Engineer: The target is a RelE/StbE family addiction module toxin from Adlercreutzia.

Target sequence: MADIDFSEAFVEGMLKVRLESKRNEIFEKIELLAFVPEMGSRILPESVVRRFGREVRKVVIDPFDIIYRYFPEEDLVFVEGLLYQREAQ

Starting nanobody sequence: EVQLVESGGGLVQPGRSLTLSCAASGFTVSNYLMGWYRQAPGKQRELVAAIVRRVTTYADSVKGRFTISRDNAKNSIYLQMNSLRPEDTALYYCARFGASSGGDPNEVWGQGTQVTVSS

Predicted starting complex, target first:
């Protein structure tokens, strides 16, 4: 089970999500990443690649994309950001 | 039983300092995103500061004046509030959000501690 850590950008975005149920869904999805770190898609919008590079992955919790990267040597999932899907275009 | 208990609120003059404490029981604070929120009368509850692992973040209105910290040995978080202003007057809540590694995603809120900044 991988360790999980967060960027400041993710924490700021997460705390702006107003609905408790949506925040809970996001954390549940992130929890799953500890077990299956490579489950996220590497198919990324150009804006995401420009901001985070091509080594990130995404998982979806509508209307958000959770952007993360996996460091296999450290067995670490680093959650880079929480983006509205439309704004990630 | 999971609980958050805030303390340290009070009446202070503008420009003074106050430290809020939040003692947690039933879970380990270092495993969770923890935060301080506040609610003034007639206003919505707003974020003040949050901490998870090595990351802290602050509302723009308190940045440079307030500092959130965590003491893992005491299973507690703190809010150091310096240069207090009348607009900082609010009921301050400690909150637990989702885990940073394997845990209960449910949110937990304390009952709040009142901070009043007035001449």
């Amino acid at each position: 089970m991988a360790d999980i850590d967060f960027s400041e950008a993710f924490v700021e975005g997460m705390l702006k999500v107003r609905l408790e149920s949506k925040r809970n869904e996001i954390f549940e999805k992130i929890e799953l990443l500890a077990f299956v770190p490579e489950m996220g898609s590497r198919i990324l919008p150009e804006s995401v690649v420009r901001r985070f590079g091509r080594e990130v992955r995404k998982v979806v919790i509508d209307p958000f994309d959770i952007i993360y990267r996996y460091f296999p040597e450290e067995d670490l999932v680093f959650v880079e950001g929480l983006l509205y899907q439309r704004e990630a275009q | 039983e999971v609980q958050l208990v805030e303390s340290g609120g009070g009446l202070v003059q503008p420009g003074r300092s106050l430290t809020l404490s939040c003692a947690a029981s039933g879970f380990t604070v270092s495993n969770y995103l923890m935060g301080w929120y506040r609610q003034a009368p007639g206003k919505q509850r707003e974020l003040v500061a949050a901490i998870v692992r090595r990351v802290t973040t602050y509302a723009d209105s308190v940045k440079g004046r307030f500092t959130i910290s965590r003491d893992n040995a005491k299973n507690s978080i703190y809010l150091q509030m310096n240069s207090l202003r009348p607009e900082d007057t609010a009921l301050y809540y400690c909150a637990r959000f989702g885990a940073s590694s394997g845990g209960d995603p449910n949110e937990v809120w304390g009952q709040g501690t009142q901070v009043t900044v007035s001449s």

Analyst: All structures here, and all judgments of whether binding rises, falls or holds, are computed rather than measured.

Engineer: In the binder's CDR2, Val55 rests against the target's Ser7 and Glu8. How does Val55Thr compare with the starting design?

Analyst: It probably outperforms it, and becomes the best design so far. Thr55 hydrogen-bonds to the backbone of target Phe6 and touches Phe6, Glu8 and Val11, while new contacts appear elsewhere. Threonine has nearly valine's shape, and its hydroxyl likely suits the exposed backbone of this target strand.

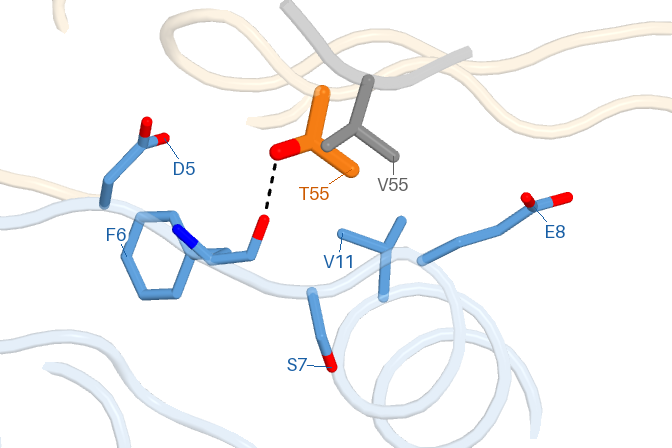
Val55Thr near target Phe6, Glu8 and Val11, with the old side chain gray, the new one orange and target residues blue. In every panel, a dashed line is a polar contact in that particular model; the text follows the consensus of the predictions, so the two can differ.

Engineer: Ser101, in the binder's CDR3, only grazes target Glu31. Does Ser101Tyr strengthen binding?

Analyst: No, predicted binding stays about the same, so serine remains. Tyrosine also just brushes Glu31, and its ring apparently finds nothing more to hold.

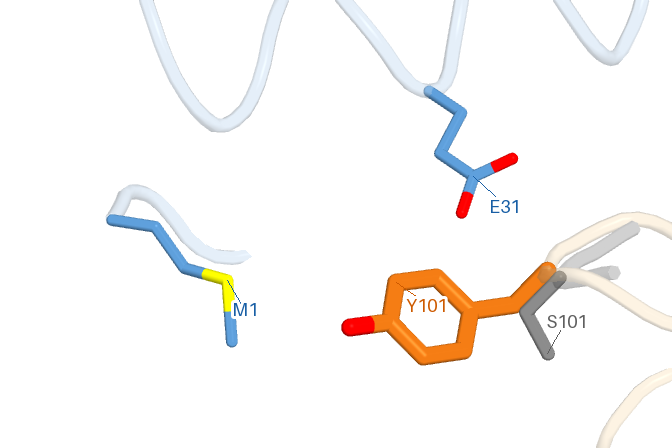
Ser101Tyr with target Met1 and Glu31.

Engineer: Next door, the backbone of binder Gly102 hydrogen-bonds to target Glu31. Does the nanobody bind better with Gly102Ala?

Analyst: No, it is predicted to bind worse, and glycine stays. The variant can't be placed reliably on the target, so there are no contacts to explain the drop.

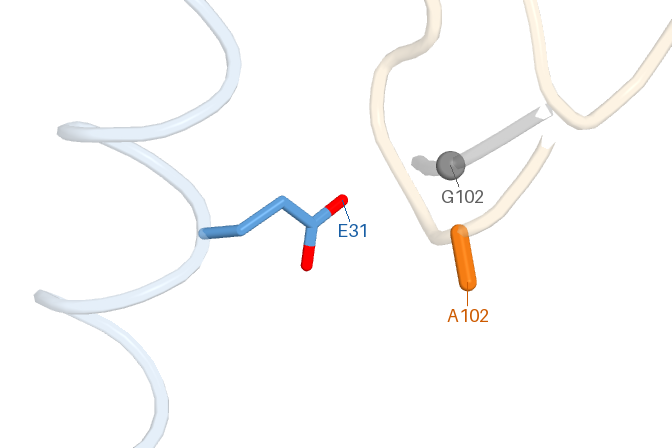
Gly102Ala beside target Glu31.

Engineer: Arg53 in CDR2 forms a salt bridge with target Asp3, hydrogen-bonds to the Ile4 backbone and lies against Phe6. Would binding be better or worse after Arg53Tyr?

Analyst: Far worse, by the prediction. Where this variant would sit is uncertain, but tyrosine has no positive charge to offer Asp3, which is a plausible cause.

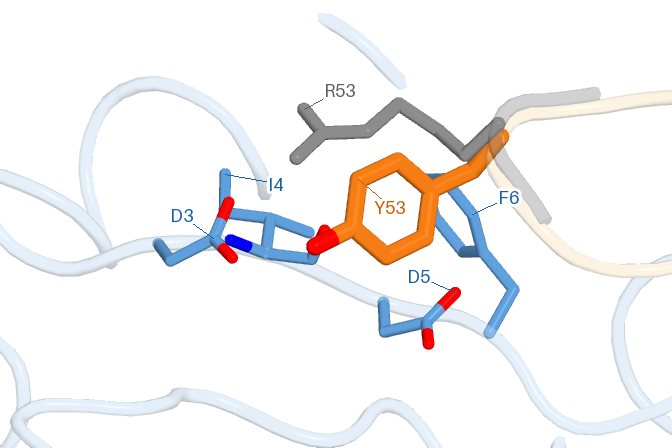
Arg53Tyr laid onto the earlier design's pose, with target Asp3, Ile4, Asp5 and Phe6.

Engineer: Binder Arg54 also forms a salt bridge with target Asp3, and it touches Asp5. Say whether Arg54Phe raises binding.

Analyst: It doesn't; it sharply lowers predicted binding, so the arginine stays. No dependable bound arrangement emerges. A nonpolar ring is presumably a poor partner for these aspartates.

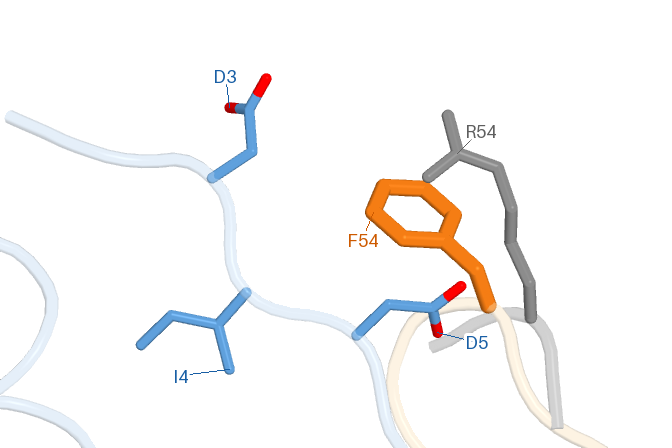
Arg54Phe with target Asp3, Ile4 and Asp5.

Engineer: Ser100 in CDR3 sits against target Phe27. Assume Ser100Val is introduced. Is binding predicted to drop?

Analyst: No, it's predicted to rise greatly, and Val100 joins Thr55 in the best design so far. Valine touches both Phe6 on the target's strand and Phe27 on its helix. A nonpolar side chain likely suits those rings better than a hydroxyl does. The gain comes even though binder Arg53 loses its salt bridge to target Asp3.

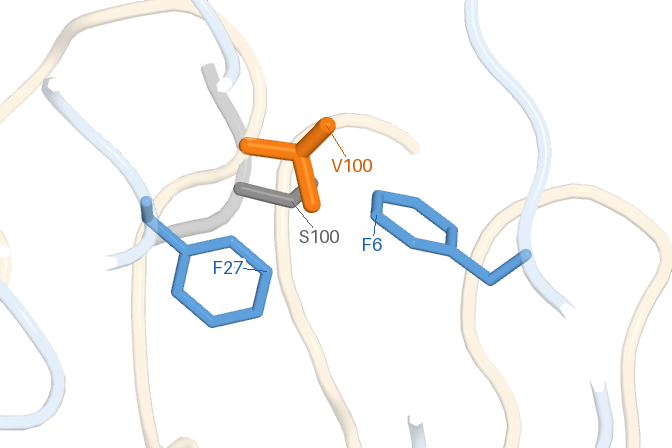
Ser100Val with target Phe6 and Phe27.

Engineer: Binder Thr55 hydrogen-bonds to the target's Phe6 backbone and contacts Phe6, Glu8 and Val11. Evaluate Thr55Ile against the best design so far.

Analyst: It probably underperforms by a wide margin. Its placement is too uncertain to show contacts, but isoleucine is bulkier and lacks the hydroxyl that bonds to the backbone, and either could matter.

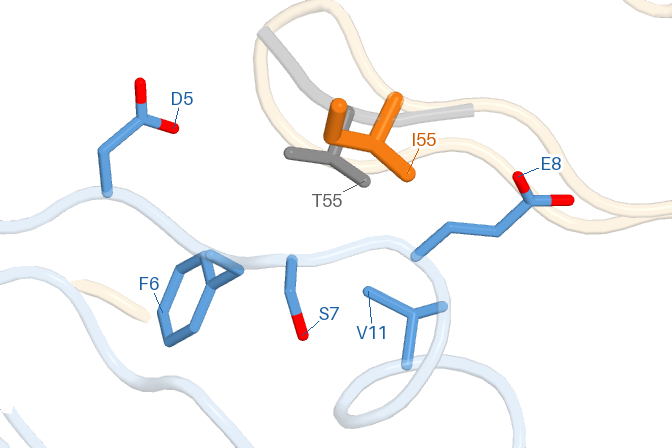
Thr55Ile near target Phe6, Ser7, Glu8 and Val11.

Engineer: Phe97 in CDR3 leans on target Leu15. Does Phe97Leu strengthen binding?

Analyst: Yes, it strengthens predicted binding and is carried forward. Leu97 gives up the Leu15 contact, and its backbone hydrogen-bonds to target Arg23. Since that bond doesn't involve leucine's side chain, the benefit may be indirect, with the smaller residue letting the loop settle differently.

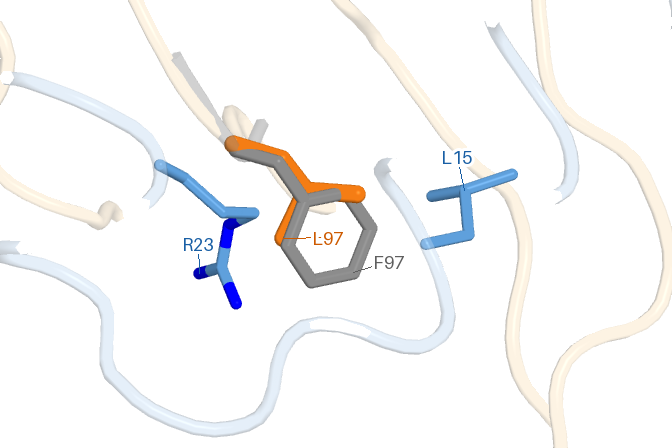
Phe97Leu with target Leu15 and Arg23.

Engineer: Back to binder Gly102, with its backbone bond to target Glu31. Is binding better with Gly102Asp?

Analyst: No, it's expected to be about the same, and glycine is kept. Asp102 preserves the bond despite bringing a negative charge close to Glu31. So glycine doesn't seem essential, at least in this design. The contacts don't explain why alanine fares worse in the earlier one.

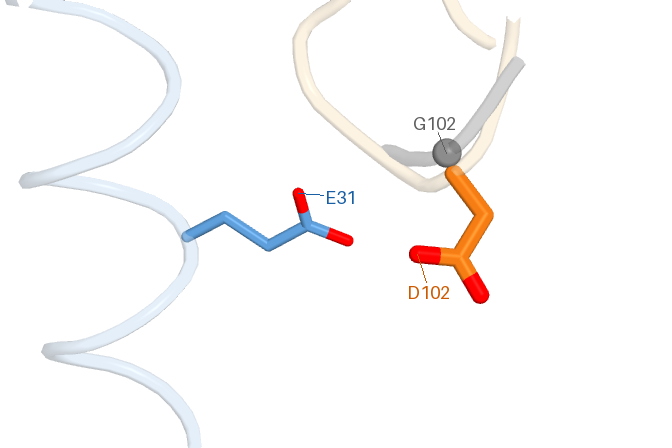
Gly102Asp beside target Glu31.

Engineer: Binder Thr55 still holds the backbone of target Phe6, alongside Glu8 and Val11. Would binding be better or worse after Thr55Lys?

Analyst: Much worse, as modelled. Lys55 touches target Phe6 and Ser7 but loses the backbone bond and the contacts with Glu8 and Val11. Even with acidic residues nearby, a long, positive side chain seems no substitute for a short, well-placed hydroxyl.

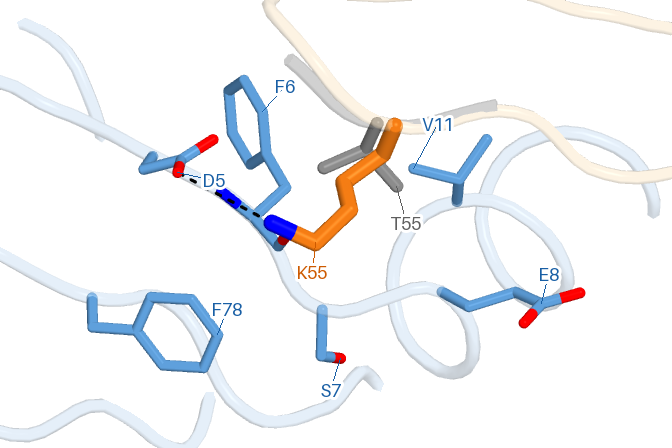
Thr55Lys among target Asp5, Phe6, Ser7, Glu8 and Val11.

Engineer: In the best design so far, binder Arg54 only skims target Asp3 and Asp5. Say whether Arg54Pro raises binding.

Analyst: It doesn't; computed binding falls. Pro54 rests against Asp5 but carries no charge. As with phenylalanine here, losing the attraction to the aspartates may be the cost, and proline could also constrain the loop.

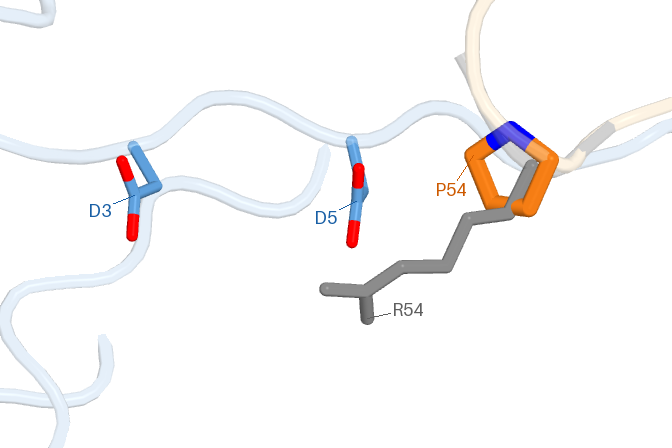
Arg54Pro with target Asp3 and Asp5.

Engineer: Glu107 in CDR3 forms a salt bridge with target Arg23. It also lies against the like-charged target Glu20 and hydrogen-bonds to it through its own backbone. With Glu107Leu, is binding predicted to drop?

Analyst: Yes, it's predicted to drop, so glutamate stays. Leu107 keeps the backbone bond and the contact with Glu20, but the salt bridge is gone. That pairing is apparently worth more than relief from the nearby repulsion.

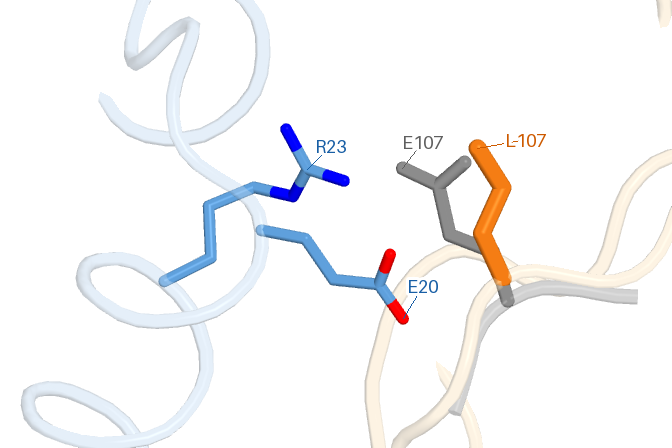
Glu107Leu with target Glu20 and Arg23.

Engineer: Pro105, in the same binder loop, touches target Asn24. How does Pro105Asn compare with the best design so far?

Analyst: It probably matches it, and proline remains. Asn105 keeps the contact and adds hydrogen bonds to target Asn24 and Glu28. These may merely replace bonds to water, leaving little net gain.

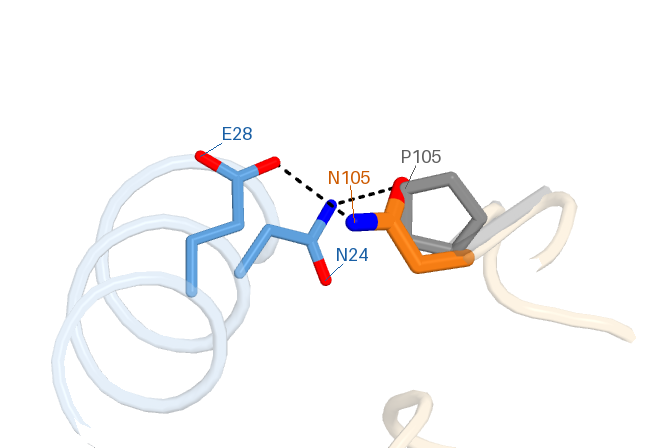
Pro105Asn with target Asn24 and Glu28.

Engineer: Binder Ser101 still hardly reaches target Glu31. Does Ser101Ile strengthen binding?

Analyst: Yes, modelled binding is stronger, making this the best design so far. Ile101 lies against target Met1. Elsewhere, binder Val100 reaches target Ile4, binder Arg53 regains its salt bridge to Asp3, and the backbone of binder Arg54 bonds to Asp5. Isoleucine seems to find a nonpolar contact that serine and tyrosine miss, perhaps seating the binder more snugly along the strand.

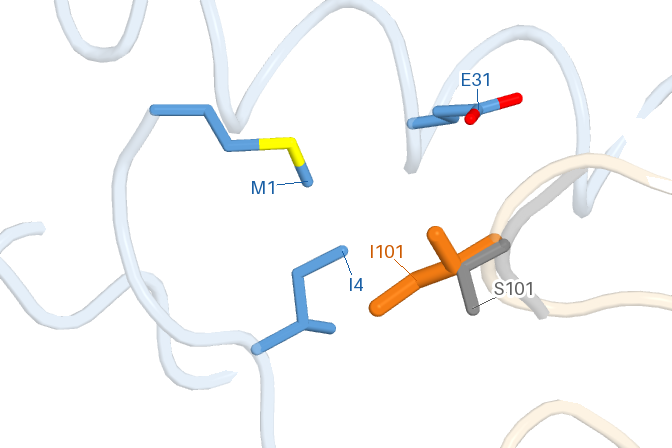
Ser101Ile with target Met1, Ile4 and Glu31.

Engineer: Binder Thr55 now hydrogen-bonds to target Asp5 as well as the Phe6 backbone, and still touches Phe6, Glu8 and Val11. Does this design bind better with Thr55Ile?

Analyst: No, the prediction is again far worse. Ile55 keeps the contacts with Glu8 and Val11 but loses the hydrogen bonds. Binder Arg53 and Arg54 also lose their salt bridges to target Asp3, and Arg54 its backbone bond to Asp5. This suggests that threonine helps align the surrounding stretch of CDR2.

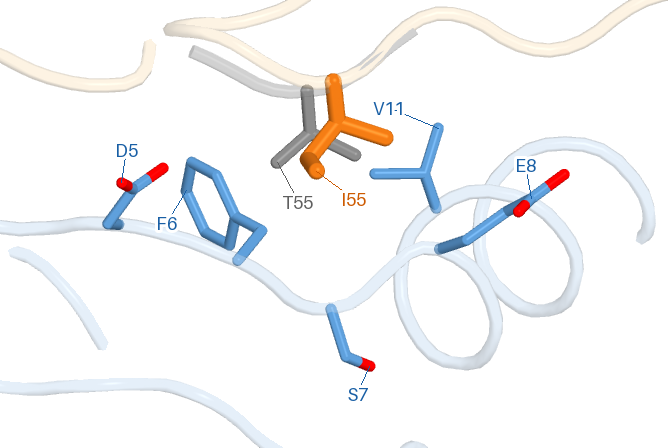
Thr55Ile near target Asp5, Phe6, Glu8 and Val11.

Engineer: Leu33, in the binder's CDR1, sits against target Phe27. Would binding be better or worse after Leu33Met?

Analyst: Neither, it's expected to be similar, and leucine stays. Met33 touches target Leu15 as well as Phe27. A flexible nonpolar chain of similar size appears to fill the space equally well.

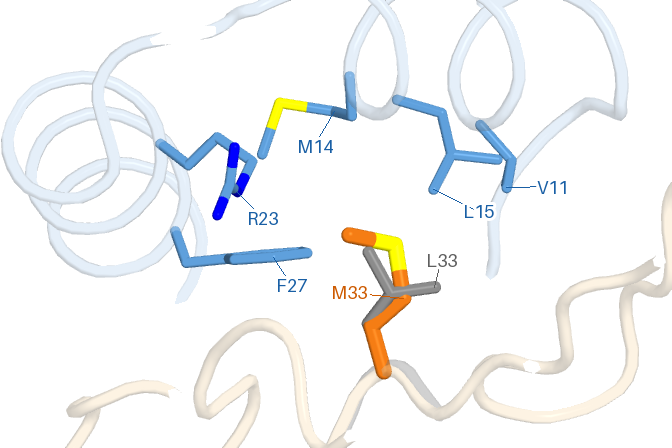
Leu33Met near target Met14, Leu15 and Phe27.

Engineer: Thr57 in CDR2 hydrogen-bonds to target Glu8 and Glu12, and nestles against them and Val11. Say whether Thr57Tyr raises binding.

Analyst: It doesn't; predicted binding is flat, so threonine is kept. Tyr57 still bonds to Glu12 and touches Val11, and it reaches target Leu15 while leaving Glu8. Binder Val52 loses contact with Val11, and binder Thr55 loses its bond to target Asp5. The gains and losses plausibly cancel.

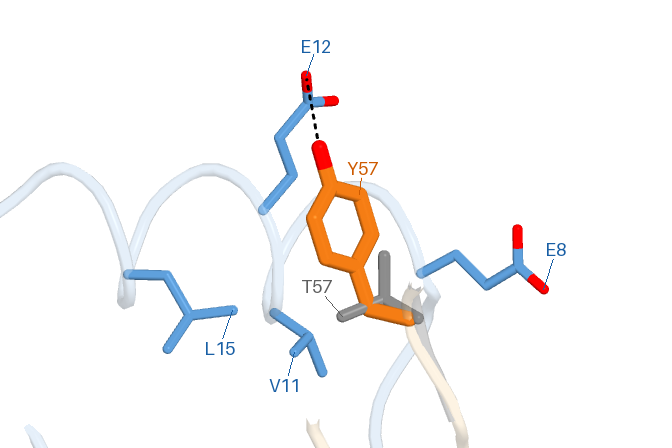
Thr57Tyr with target Glu8, Val11, Glu12 and Leu15.

Engineer: Return to binder Leu33, against target Phe27, and suppose it gets the mutation Leu33Val. Is binding predicted to drop?

Analyst: Yes, it's predicted to drop steeply. Val33 touches target Met14 and Phe27. Binder Ala50, Thr55 and Val100 lose their links to target Leu15, Asp5 and Ile4 respectively, though binder Ile101 picks up Ile4. Valine is shorter and branches next to the backbone, and either feature might disturb the surrounding fit.

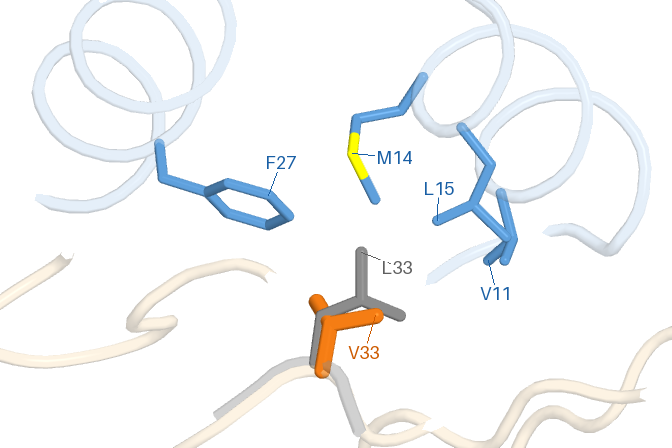
Leu33Val with target Val11, Met14, Leu15 and Phe27.

Engineer: At that same contact with target Phe27, how does Leu33Ile compare with the best design so far?

Analyst: It probably falls far short. Ile33 touches target Leu15 and Phe27, as methionine does, but binder Ala50 again loses Leu15 and binder Val100 loses target Ile4. Isoleucine is the same size as leucine, so the early branch it shares with valine is the likelier problem.

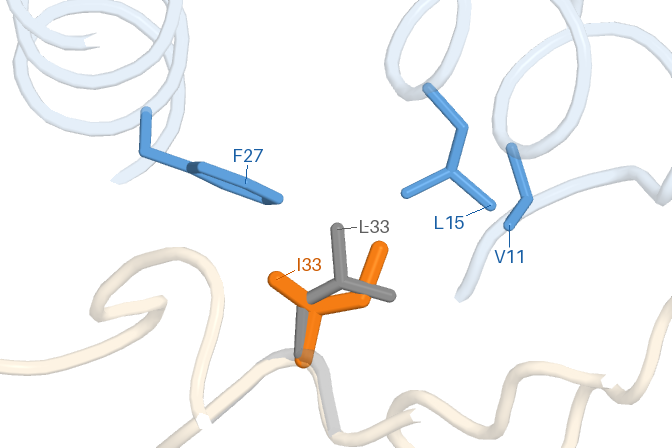
Leu33Ile with target Val11, Leu15 and Phe27.

Engineer: Which design is best overall?

Analyst: The one combining Val55Thr, Phe97Leu, Ser100Val and Ser101Ile. It is predicted to bind far better than the starting design, and its interface is modelled with confidence.

Its sequence is: EVQLVESGGGLVQPGRSLTLSCAASGFTVSNYLMGWYRQAPGKQRELVAAIVRRTTTYADSVKGRFTISRDNAKNSIYLQMNSLRPEDTALYYCARLGAVIGGDPNEVWGQGTQVTVSS

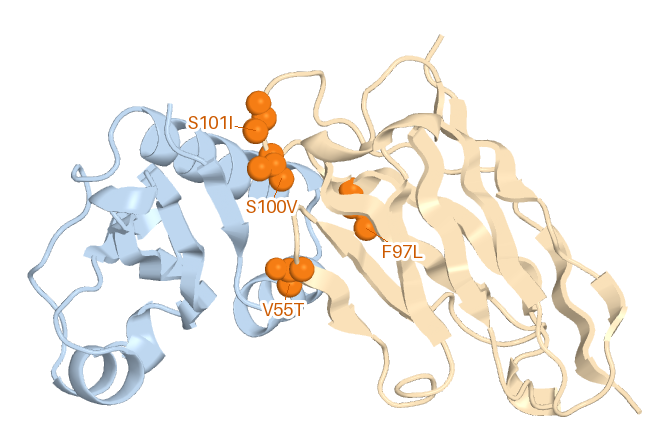
The whole final complex, with the target pale blue, the binder pale orange and side chains that differ from the start as orange spheres.

Engineer: What does this target want from a binder?

Analyst: The predictions favor a polar CDR2 along the target strand from Asp3 to Phe6, with arginines at binder positions 53 and 54 facing the aspartates and threonine at 55 bonding to the backbone. In CDR3 they favor aliphatic side chains: valine at 100 against target Ile4, Phe6 and Phe27, isoleucine at 101 against target Met1, and leucine over phenylalanine at 97. They also favor glutamate at 107 opposite target Arg23, and leucine or methionine at 33 against Phe27.

Tyrosine at binder position 57, aspartate at 102 and asparagine at 105 appear tolerated without benefit. The predictions argue against replacing the CDR2 arginines or Glu107 with uncharged residues like those tried, and against isoleucine or lysine at 55, alanine at 102, and side chains that branch next to the backbone at 33.